# A nanobody against an Acetivibrio cellulolyticus endoglucanase

A tyrosine projects from a loop on this endoglucanase from Acetivibrio cellulolyticus. Beside it, strands present leucines and a glycine, bordered by polar and charged residues. Our binder is a nanobody modelled against this site. All structures and changes in binding described here are computed, and none has been checked by measurement.

Target sequence: MQTGFNLSIDTVEGNPGSSVVVPVKLSGISKNGISTADFTVTYDATKLEYISGDAGSIVTNPGVNFGINKESDGKLKVLFLDYTMSTGYISTDGVFANLNFNIKSSAAIGSKAEVSISGTPTFGDSTLTPVVAKVTNGAVNLE

Starting nanobody: QVQLVESGGGLVQPGRSLRLSCAASGYTVRNYFNAWYRQAPGKQRELVASINTNDGTYYADSVKGRFTISRDNGKNTVYLQMNSLKPEDTAVYYCNVGLYKYWGQGTQVTVSS

Co-folded model of the target and the binder:
């Protein structure tokens, strides 16, 4: 049986010297929703400078339940925790996070800056049962 | 391996203050959400305060304005400053990283005259 739950990072286009938004999406969320998420995003720091990460529209109570921390250049820890365990789980497919980058002016046109999930992402539903994600990595194509 | 050690509990009179500490090892407090829970005898464990990786905070209504969660990344420690303590604040206080994943042993706070 094909799993329904997906963690995907979009592939987008951008120009050296400009900024870009890279969406991170969840799809195939079951009726039990998503109550916990813990994953690491790696990005090509030779081409991208991380600005910030914003919670996507599917995230409940994001001022409390959501956070992104840059652990080092090229490495972001992304977390979601529904502390209520009942009313704050994510129940709708869509954008989970928007990653905002500057594209370095020195980055070569025609090249690709990868934006990938590092290691195994950890997700839990509202019963604290692990949910296995199929991962699709993304990139910024430089034009 | 992750270890959380709470300290700073005790017996105090109503209206006094205590500062709880949660010393962490095996992870970096800045990279995770941190929370304080409490559990009184015969009651369910309840969330008291949380702080996310972007310094966003939550406080239960029963403690808002009296308690403050904070962290010191240099000491890898999470704090709960508890002011204007009331008898109903009596409980074992636990620090937690992630939803239910890592817990300390707890520290007793008793507020009585």
């Amino acid at each position: 049986m094909q799993t329904g739950f997906n963690l995907s990072i979009d592939t987008v286009e951008g120009n050296p010297g400009s900024s870009v938004v890279v969406p991170v999406k969840l799809s195939g969320i079951s009726k039990n929703g998503i109550s916990t998420a813990d994953f690491t995003v790696t990005y090509d720091a030779t081409k991208l400078e991380y600005i910030s990460g914003d919670a996507g529209s599917i995230v409940t109570n994001p001022g409390v339940n959501f956070g992104i921390n840059k652990e080092s250049d090229g490495k972001l820890k992304v977390l979601f925790l529904d502390y209520t365990m009942s009313t704050g789980y994510i129940s709708t497919d869509g954008v989970f996070a928007n990653l905002n980058f500057n594209i370095k002016s020195s980055a070569a046109i025609g090249s690709k800056a990868e934006v990938s999930i590092s290691g195994t992402p950890t997700f839990g539903d509202s019963t604290l049962t692990p949910v296995v994600a199929k991962v699709t990595n993304g990139a910024v194509n430089l034009e | 391996q992750v270890q959380l050690v709470e300290s700073g509990g005790g017996l105090v009179q109503p209206g006094r203050s205590l500062r709880l500490s949660c010393a962490a090892s095996g992870y970096t407090v800045r990279n995770y959400f941190n929370a304080w829970y409490r559990q009184a005898p015969g009651k369910q464990r309840e969330l008291v305060a949380s702080i996310n990786t972007n310094d966003g905070t939550y406080y239960a209504d029963s403690v808002k304005g009296r308690f403050t969660i904070s962290r010191d990344n240099g000491k890898n420690t999470v704090y709960l400053q508890m002011n204007s303590l009331k008898p109903e604040d009596t409980a074992v206080y636990y620090c937690n990283v992630g939803l239910y994943k890592y817990w300390g042993q707890g520290t007793q706070v008793t507020v009585s005259s």

Numbering is sequential along each chain and follows no antibody scheme. Each candidate is built from the best design so far and compared with it. Mutated residues always belong to the nanobody, and the residues they touch belong to the target.

## Phe33 to Ser

Phe33, in CDR1, lies across the target's Asn65, Phe66, Gly67, Leu79, Phe80, Leu81 and Tyr83. The mutation is computed to be strongly unfavorable, and no reliable complex emerges. Serine is probably too small and polar to cover this greasy patch.

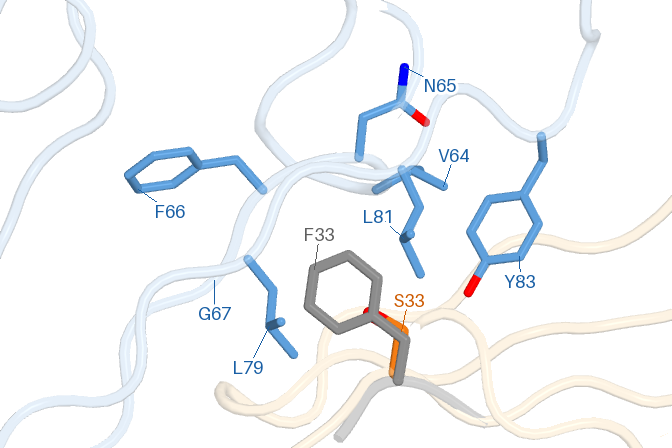
Phe33 to Ser, overlaid on the earlier pose near Gly67, Leu79 and Leu81, with the old side chain gray, the new one orange and target residues blue. Only one of the repeated predictions is pictured each time, with dashes for its possible hydrogen bonds; only those that persist from model to model count as bonds in the text.

## Phe33 to Leu

Leucine offers the same patch a branched, nonpolar side chain. This candidate underperforms badly in silico and has no dependable pose. Hydrophobicity alone seems insufficient: a flat ring may fit best over Gly67, which has no side chain.

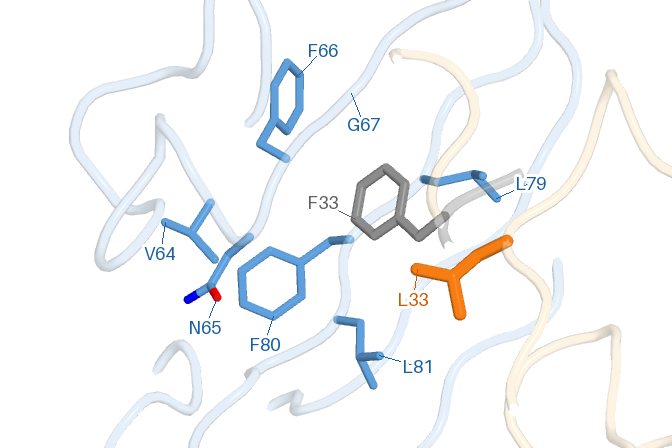
Phe33 to Leu, beside target Phe66, Gly67, Leu79 and Leu81.

## Asn52 to Ser

In CDR2, Asn52 hydrogen-bonds to the backbone of target Gly63 and Phe66. Serine is computed to be highly unfavorable, leaving the binder's placement uncertain. A short hydroxyl presumably cannot bridge backbone groups as an amide does.

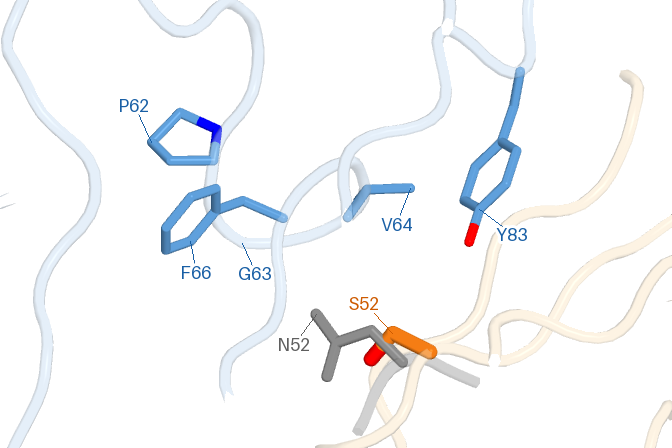
Asn52 to Ser, near target Gly63, Val64 and Phe66.

## Leu99 to Glu

Leu99 of CDR3 rests against target Thr36 and Tyr83. The glutamate candidate outperforms the starting design in silico and becomes the best design so far. Its new charge sits near the target's Asp38, which should repel it, so the contacts do not explain the gain.

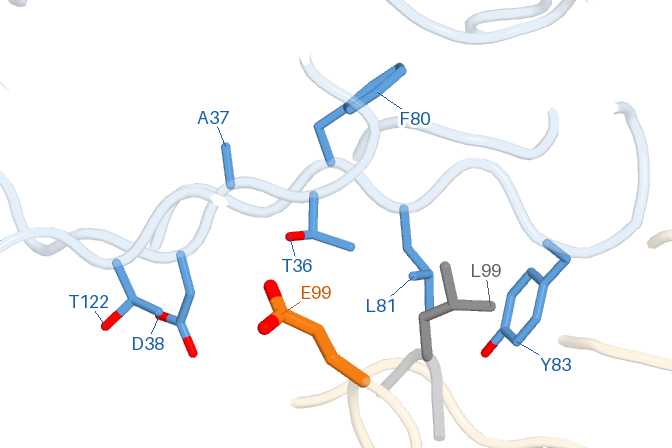
Leu99 to Glu, with target Thr36, Asp38 and Tyr83.

## Asn31 to Trp, Tyr32 to Ser and Thr53 to Ser

Asn31 hydrogen-bonds to target Asn69 and touches Glu71. Tyr32 only grazes Asp38, Lys77 and Leu79, while Thr53 now lies loosely near Gly67, Ile68, Asn69 and Leu79. Together the mutations are computed to be favorable, and all three carry forward.

Trp31 leans on Asn69, Glu71 and Lys77, Ser32 skims Leu79, and Ser53 bonds to Asn69 through backbone and side chain. Elsewhere, the nanobody's Glu99 reaches Leu79 and its Lys101 forms a salt bridge with Asp38. No single mutation can take the credit.

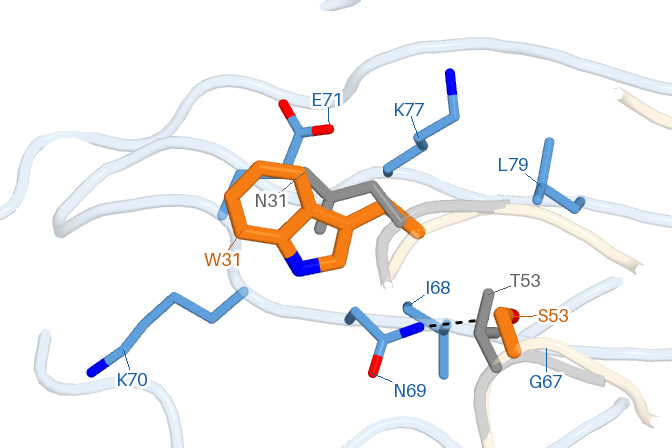
Asn31 to Trp and Thr53 to Ser, around target Asn69, Glu71 and Lys77.

## Trp31 to Ser, Ser53 to Thr and Glu99 to Tyr

Trp31 and Ser53 both engage target Asn69, and Glu99 touches Leu79 and Leu81 near Asp38. This combination underperforms by a wide margin in silico, without a trustworthy pose. Disturbing both partners of Asn69 may matter, but the tyrosine could equally be responsible.

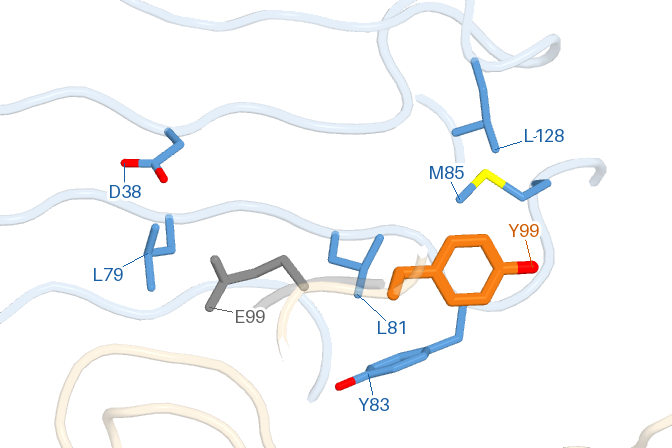
Glu99 to Tyr, overlaid on the earlier pose near target Asp38, Leu79 and Leu81.

## Ser32 to Thr

Ser32 makes only glancing contact with target Leu79. Threonine is computed to be neutral, so serine stays. The contact remains faint, suggesting that an extra methyl group finds little to do.

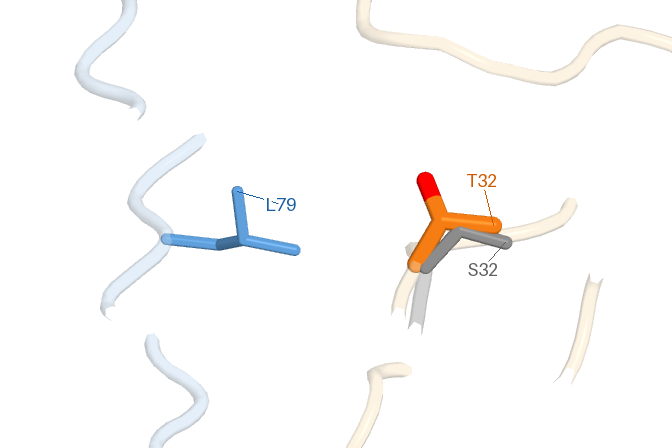
Ser32 to Thr, next to target Leu79.

## Ser53 to Tyr

Ser53 holds target Asn69 by hydrogen bonds. With tyrosine, the candidate underperforms severely in silico and cannot be placed with confidence. The ring probably crowds a close approach to the strand.

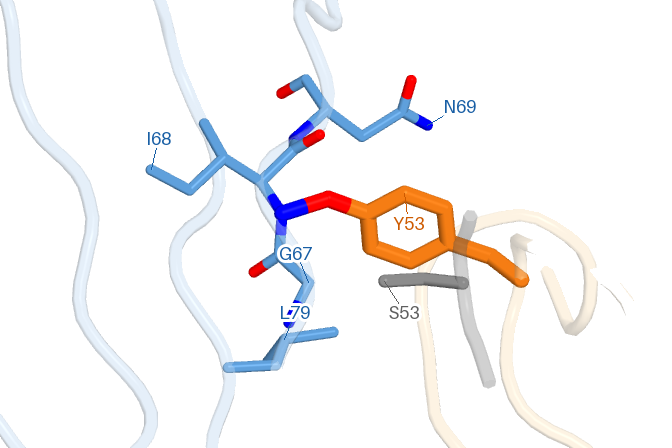
Ser53 to Tyr, beside target Gly67, Ile68 and Asn69.

## Asn54 to Ser

Asn54 covers target Gly67 and hydrogen-bonds to Asn69 and the Ile68 backbone. The mutation is computed to be strongly unfavorable. Ser54 merely brushes those residues, perhaps because it is too small to sit against the strand.

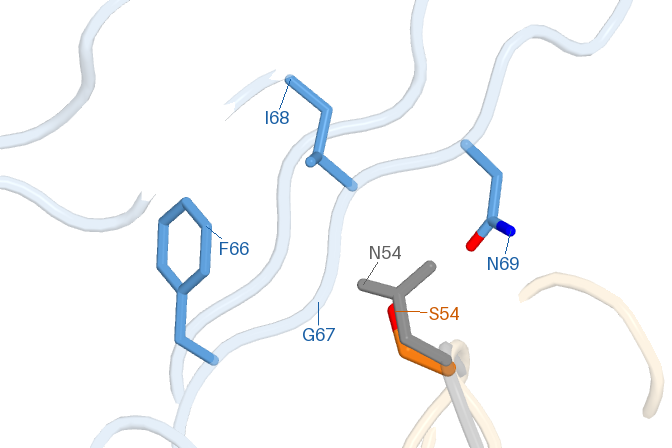
Asn54 to Ser, along target Gly67, Ile68 and Asn69.

## Ser53 to Asp, Gly56 to Glu and Tyr58 to Phe

Within CDR2, Ser53 bonds to target Asn69, Gly56 grazes Gly63, and Tyr58 lies on Val64. The candidate underperforms in silico and is set aside.

Asp53 keeps a bond to Asn69, though not the backbone one, and meets Leu79. Glu56 and Phe58 both touch Val64. New contacts form with target Met85 and Thr36, but the nanobody's Trp31 leaves Asn69, Phe33 leaves Gly67, and Asn52 loses its bond to Gly63. Those central losses may outweigh the peripheral gains.

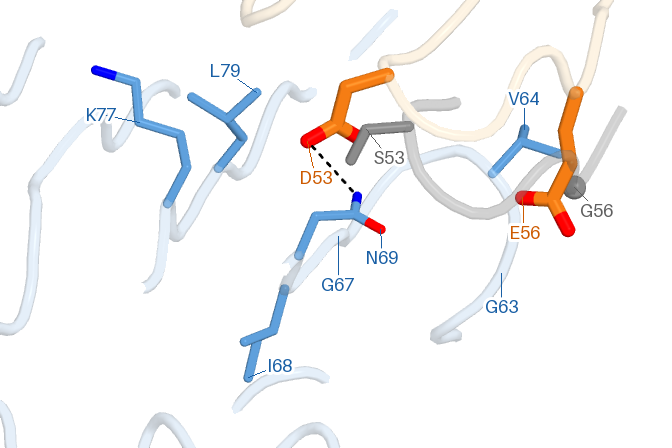
Ser53 to Asp and Gly56 to Glu, with target Gly63, Val64 and Asn69.

## Gly56 to Gln

Gly56 has only a faint contact with target Gly63. Adding glutamine is computed to be very unfavorable. Gln56 gains nothing, and the nanobody's Asn52 loses its bonds to the Gly63 and Val64 backbone. Both substitutions at 56 accompany a disturbed Asn52, so glycine may permit the loop shape that positions it.

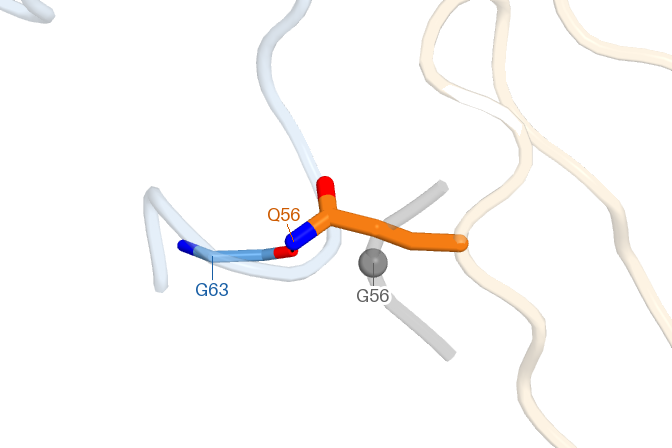
Gly56 to Gln, near target Gly63.

## Trp31 to Asn

Trp31 spreads over target Asn69, Glu71 and Lys77. Restoring asparagine performs about equally in silico, and tryptophan stays. Asn31 touches and hydrogen-bonds to Asn69, apparently compensating for the lost surface. Tryptophan was therefore probably not the main source of the earlier triple mutation's gain.

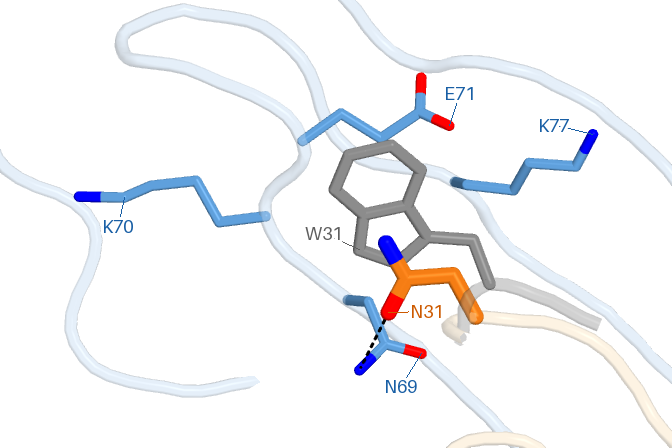
Trp31 to Asn, facing target Asn69, Glu71 and Lys77.

## Trp31 to His

The tryptophan touches Asn69, Glu71 and Lys77 without hydrogen-bonding to them. Histidine is computed to be favorable, giving a new best design so far. His31 lies against Asn69 and Glu71, bonds to both, and adds a backbone hydrogen bond with Lys77. A compact polar ring seems to combine tryptophan's surface contact with asparagine's bonding.

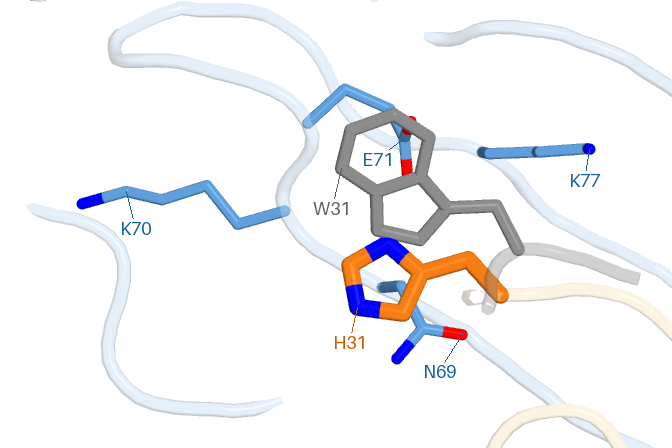
Trp31 to His, among target Asn69, Glu71 and Lys77.

## His31 to Arg, Ala35 to Arg and Thr57 to Phe

His31 bonds to target Asn69, Glu71 and Lys77, Ala35 touches Tyr83, and Thr57 skims Gly63 and Val64. In silico, this candidate greatly underperforms.

Arg31 hardly reaches Glu71 or Leu79, and Phe57 finds no stable partner. Arg35 bonds to the backbone of Val64 and Leu81 and touches Leu81 and Tyr83. Despite further gains at target Tyr83, Met85 and Thr36, the nanobody's Ser50 leaves Tyr83, Asn52 loses its bond to Phe66, and Ser53 loses one to Asn69. The broken polar network is a plausible cause, though no one mutation is isolated.

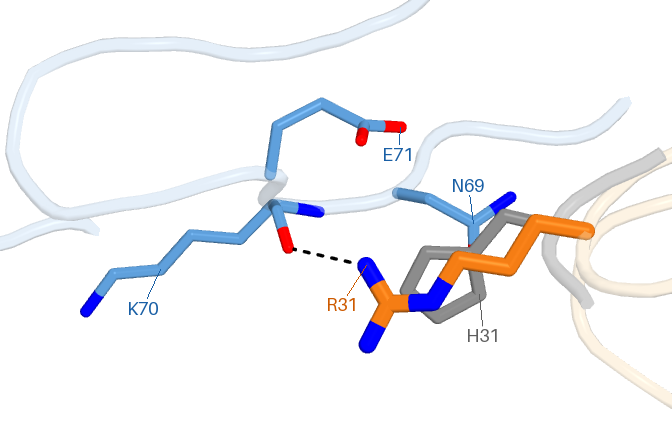
His31 to Arg, near target Asn69, Lys70 and Glu71.

## Asn52 to Leu

Asn52 now bonds to the backbone of target Gly63, Val64 and Phe66 and rests on Val64. Leucine is computed to be sharply unfavorable, with no credible pose. It resembles asparagine in size but cannot hydrogen-bond through its side chain. Taken with serine, this suggests that both reach and polarity matter.

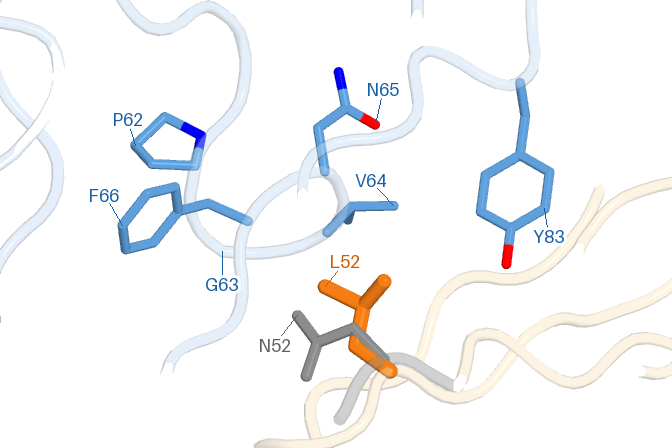
Asn52 to Leu, overlaid on the earlier pose near target Gly63, Val64 and Phe66.

## Tyr58 to Gly

Tyr58 leans on target Val64. Removing its side chain makes no appreciable difference in silico, and tyrosine is retained. Gly58 scarcely meets Val64, so this contact appears dispensable.

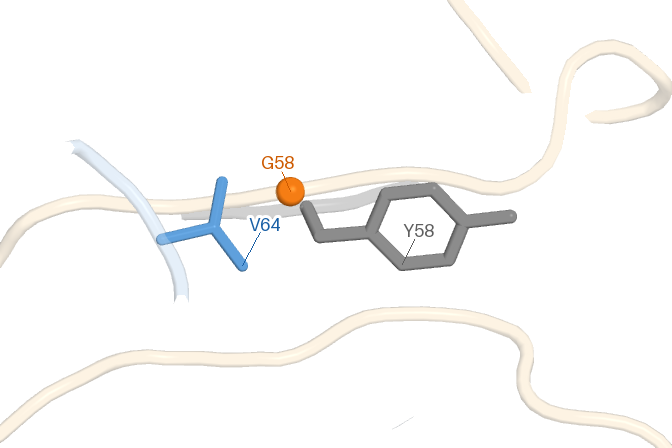
Tyr58 to Gly, beside target Val64.

## Asn54 to Thr

Here Asn54 covers target Gly67 and bonds to the Ile68 backbone. Threonine is computed to be roughly neutral and is not adopted. The bond disappears, as does the contact between the nanobody's Phe33 and Gly67. However, Thr54 still covers Gly67, as serine did not, so filling this space may matter more than the bond.

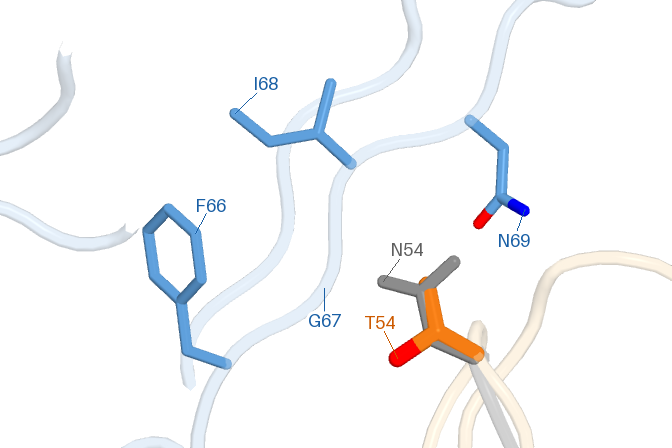
Asn54 to Thr, along target Gly67, Ile68 and Asn69.

## Tyr100 to Leu

Tyr100 in CDR3 touches target Leu128. The leucine candidate outperforms the best design so far in silico and is kept. Leu100 settles against Leu81 and Tyr83 instead, probably extending the nonpolar contact around the nanobody's Phe33.

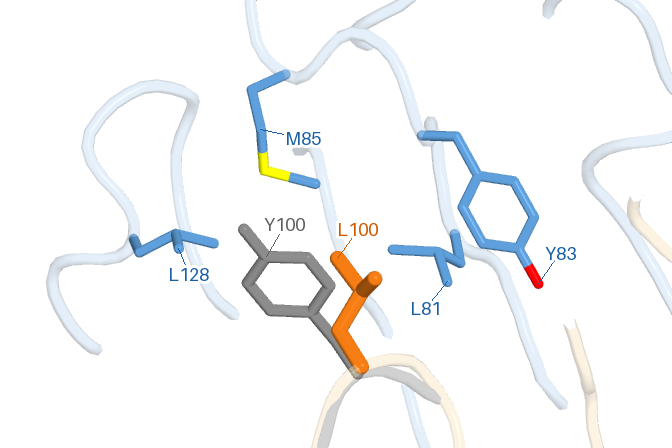
Tyr100 to Leu, with target Leu81, Tyr83 and Leu128.

## What this target wants from a binder

The best design overall carries His31, Ser32, Ser53, Glu99 and Leu100. It far outperforms the starting nanobody in silico, and its interface is modelled with confidence.

Final nanobody: QVQLVESGGGLVQPGRSLRLSCAASGYTVRHSFNAWYRQAPGKQRELVASINSNDGTYYADSVKGRFTISRDNGKNTVYLQMNSLKPEDTAVYYCNVGELKYWGQGTQVTVSS

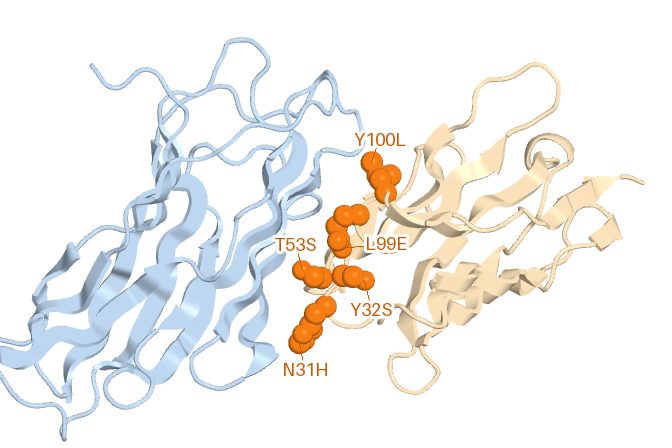
The final complex, with the target pale blue, the binder pale orange and side chains that differ from the start as orange spheres.

The predictions favor a nonpolar center. Phe33 lays an aromatic ring over target Gly67, Leu79 and Leu81, while Leu100 joins Ala35, Leu47 and Ser50 around target Tyr83.

Around that center, they favor compact polar side chains: Asn52 for the backbone of the target's Gly63, Val64 and Phe66, Ser53 for Asn69, and His31 for Asn69 and Glu71. Position 54 accepts asparagine or threonine against Gly67, and 56 appears best left as glycine. Glu99 is preferred to leucine for reasons the contacts leave open, while positions 32 and 58 tolerate the changes tried alone.

The predictions argue against losing the ring at 33 or the amide at 52, adding a large ring at 53, shrinking 54 to serine, and gaining new contacts at the expense of the CDR2 hydrogen bonds.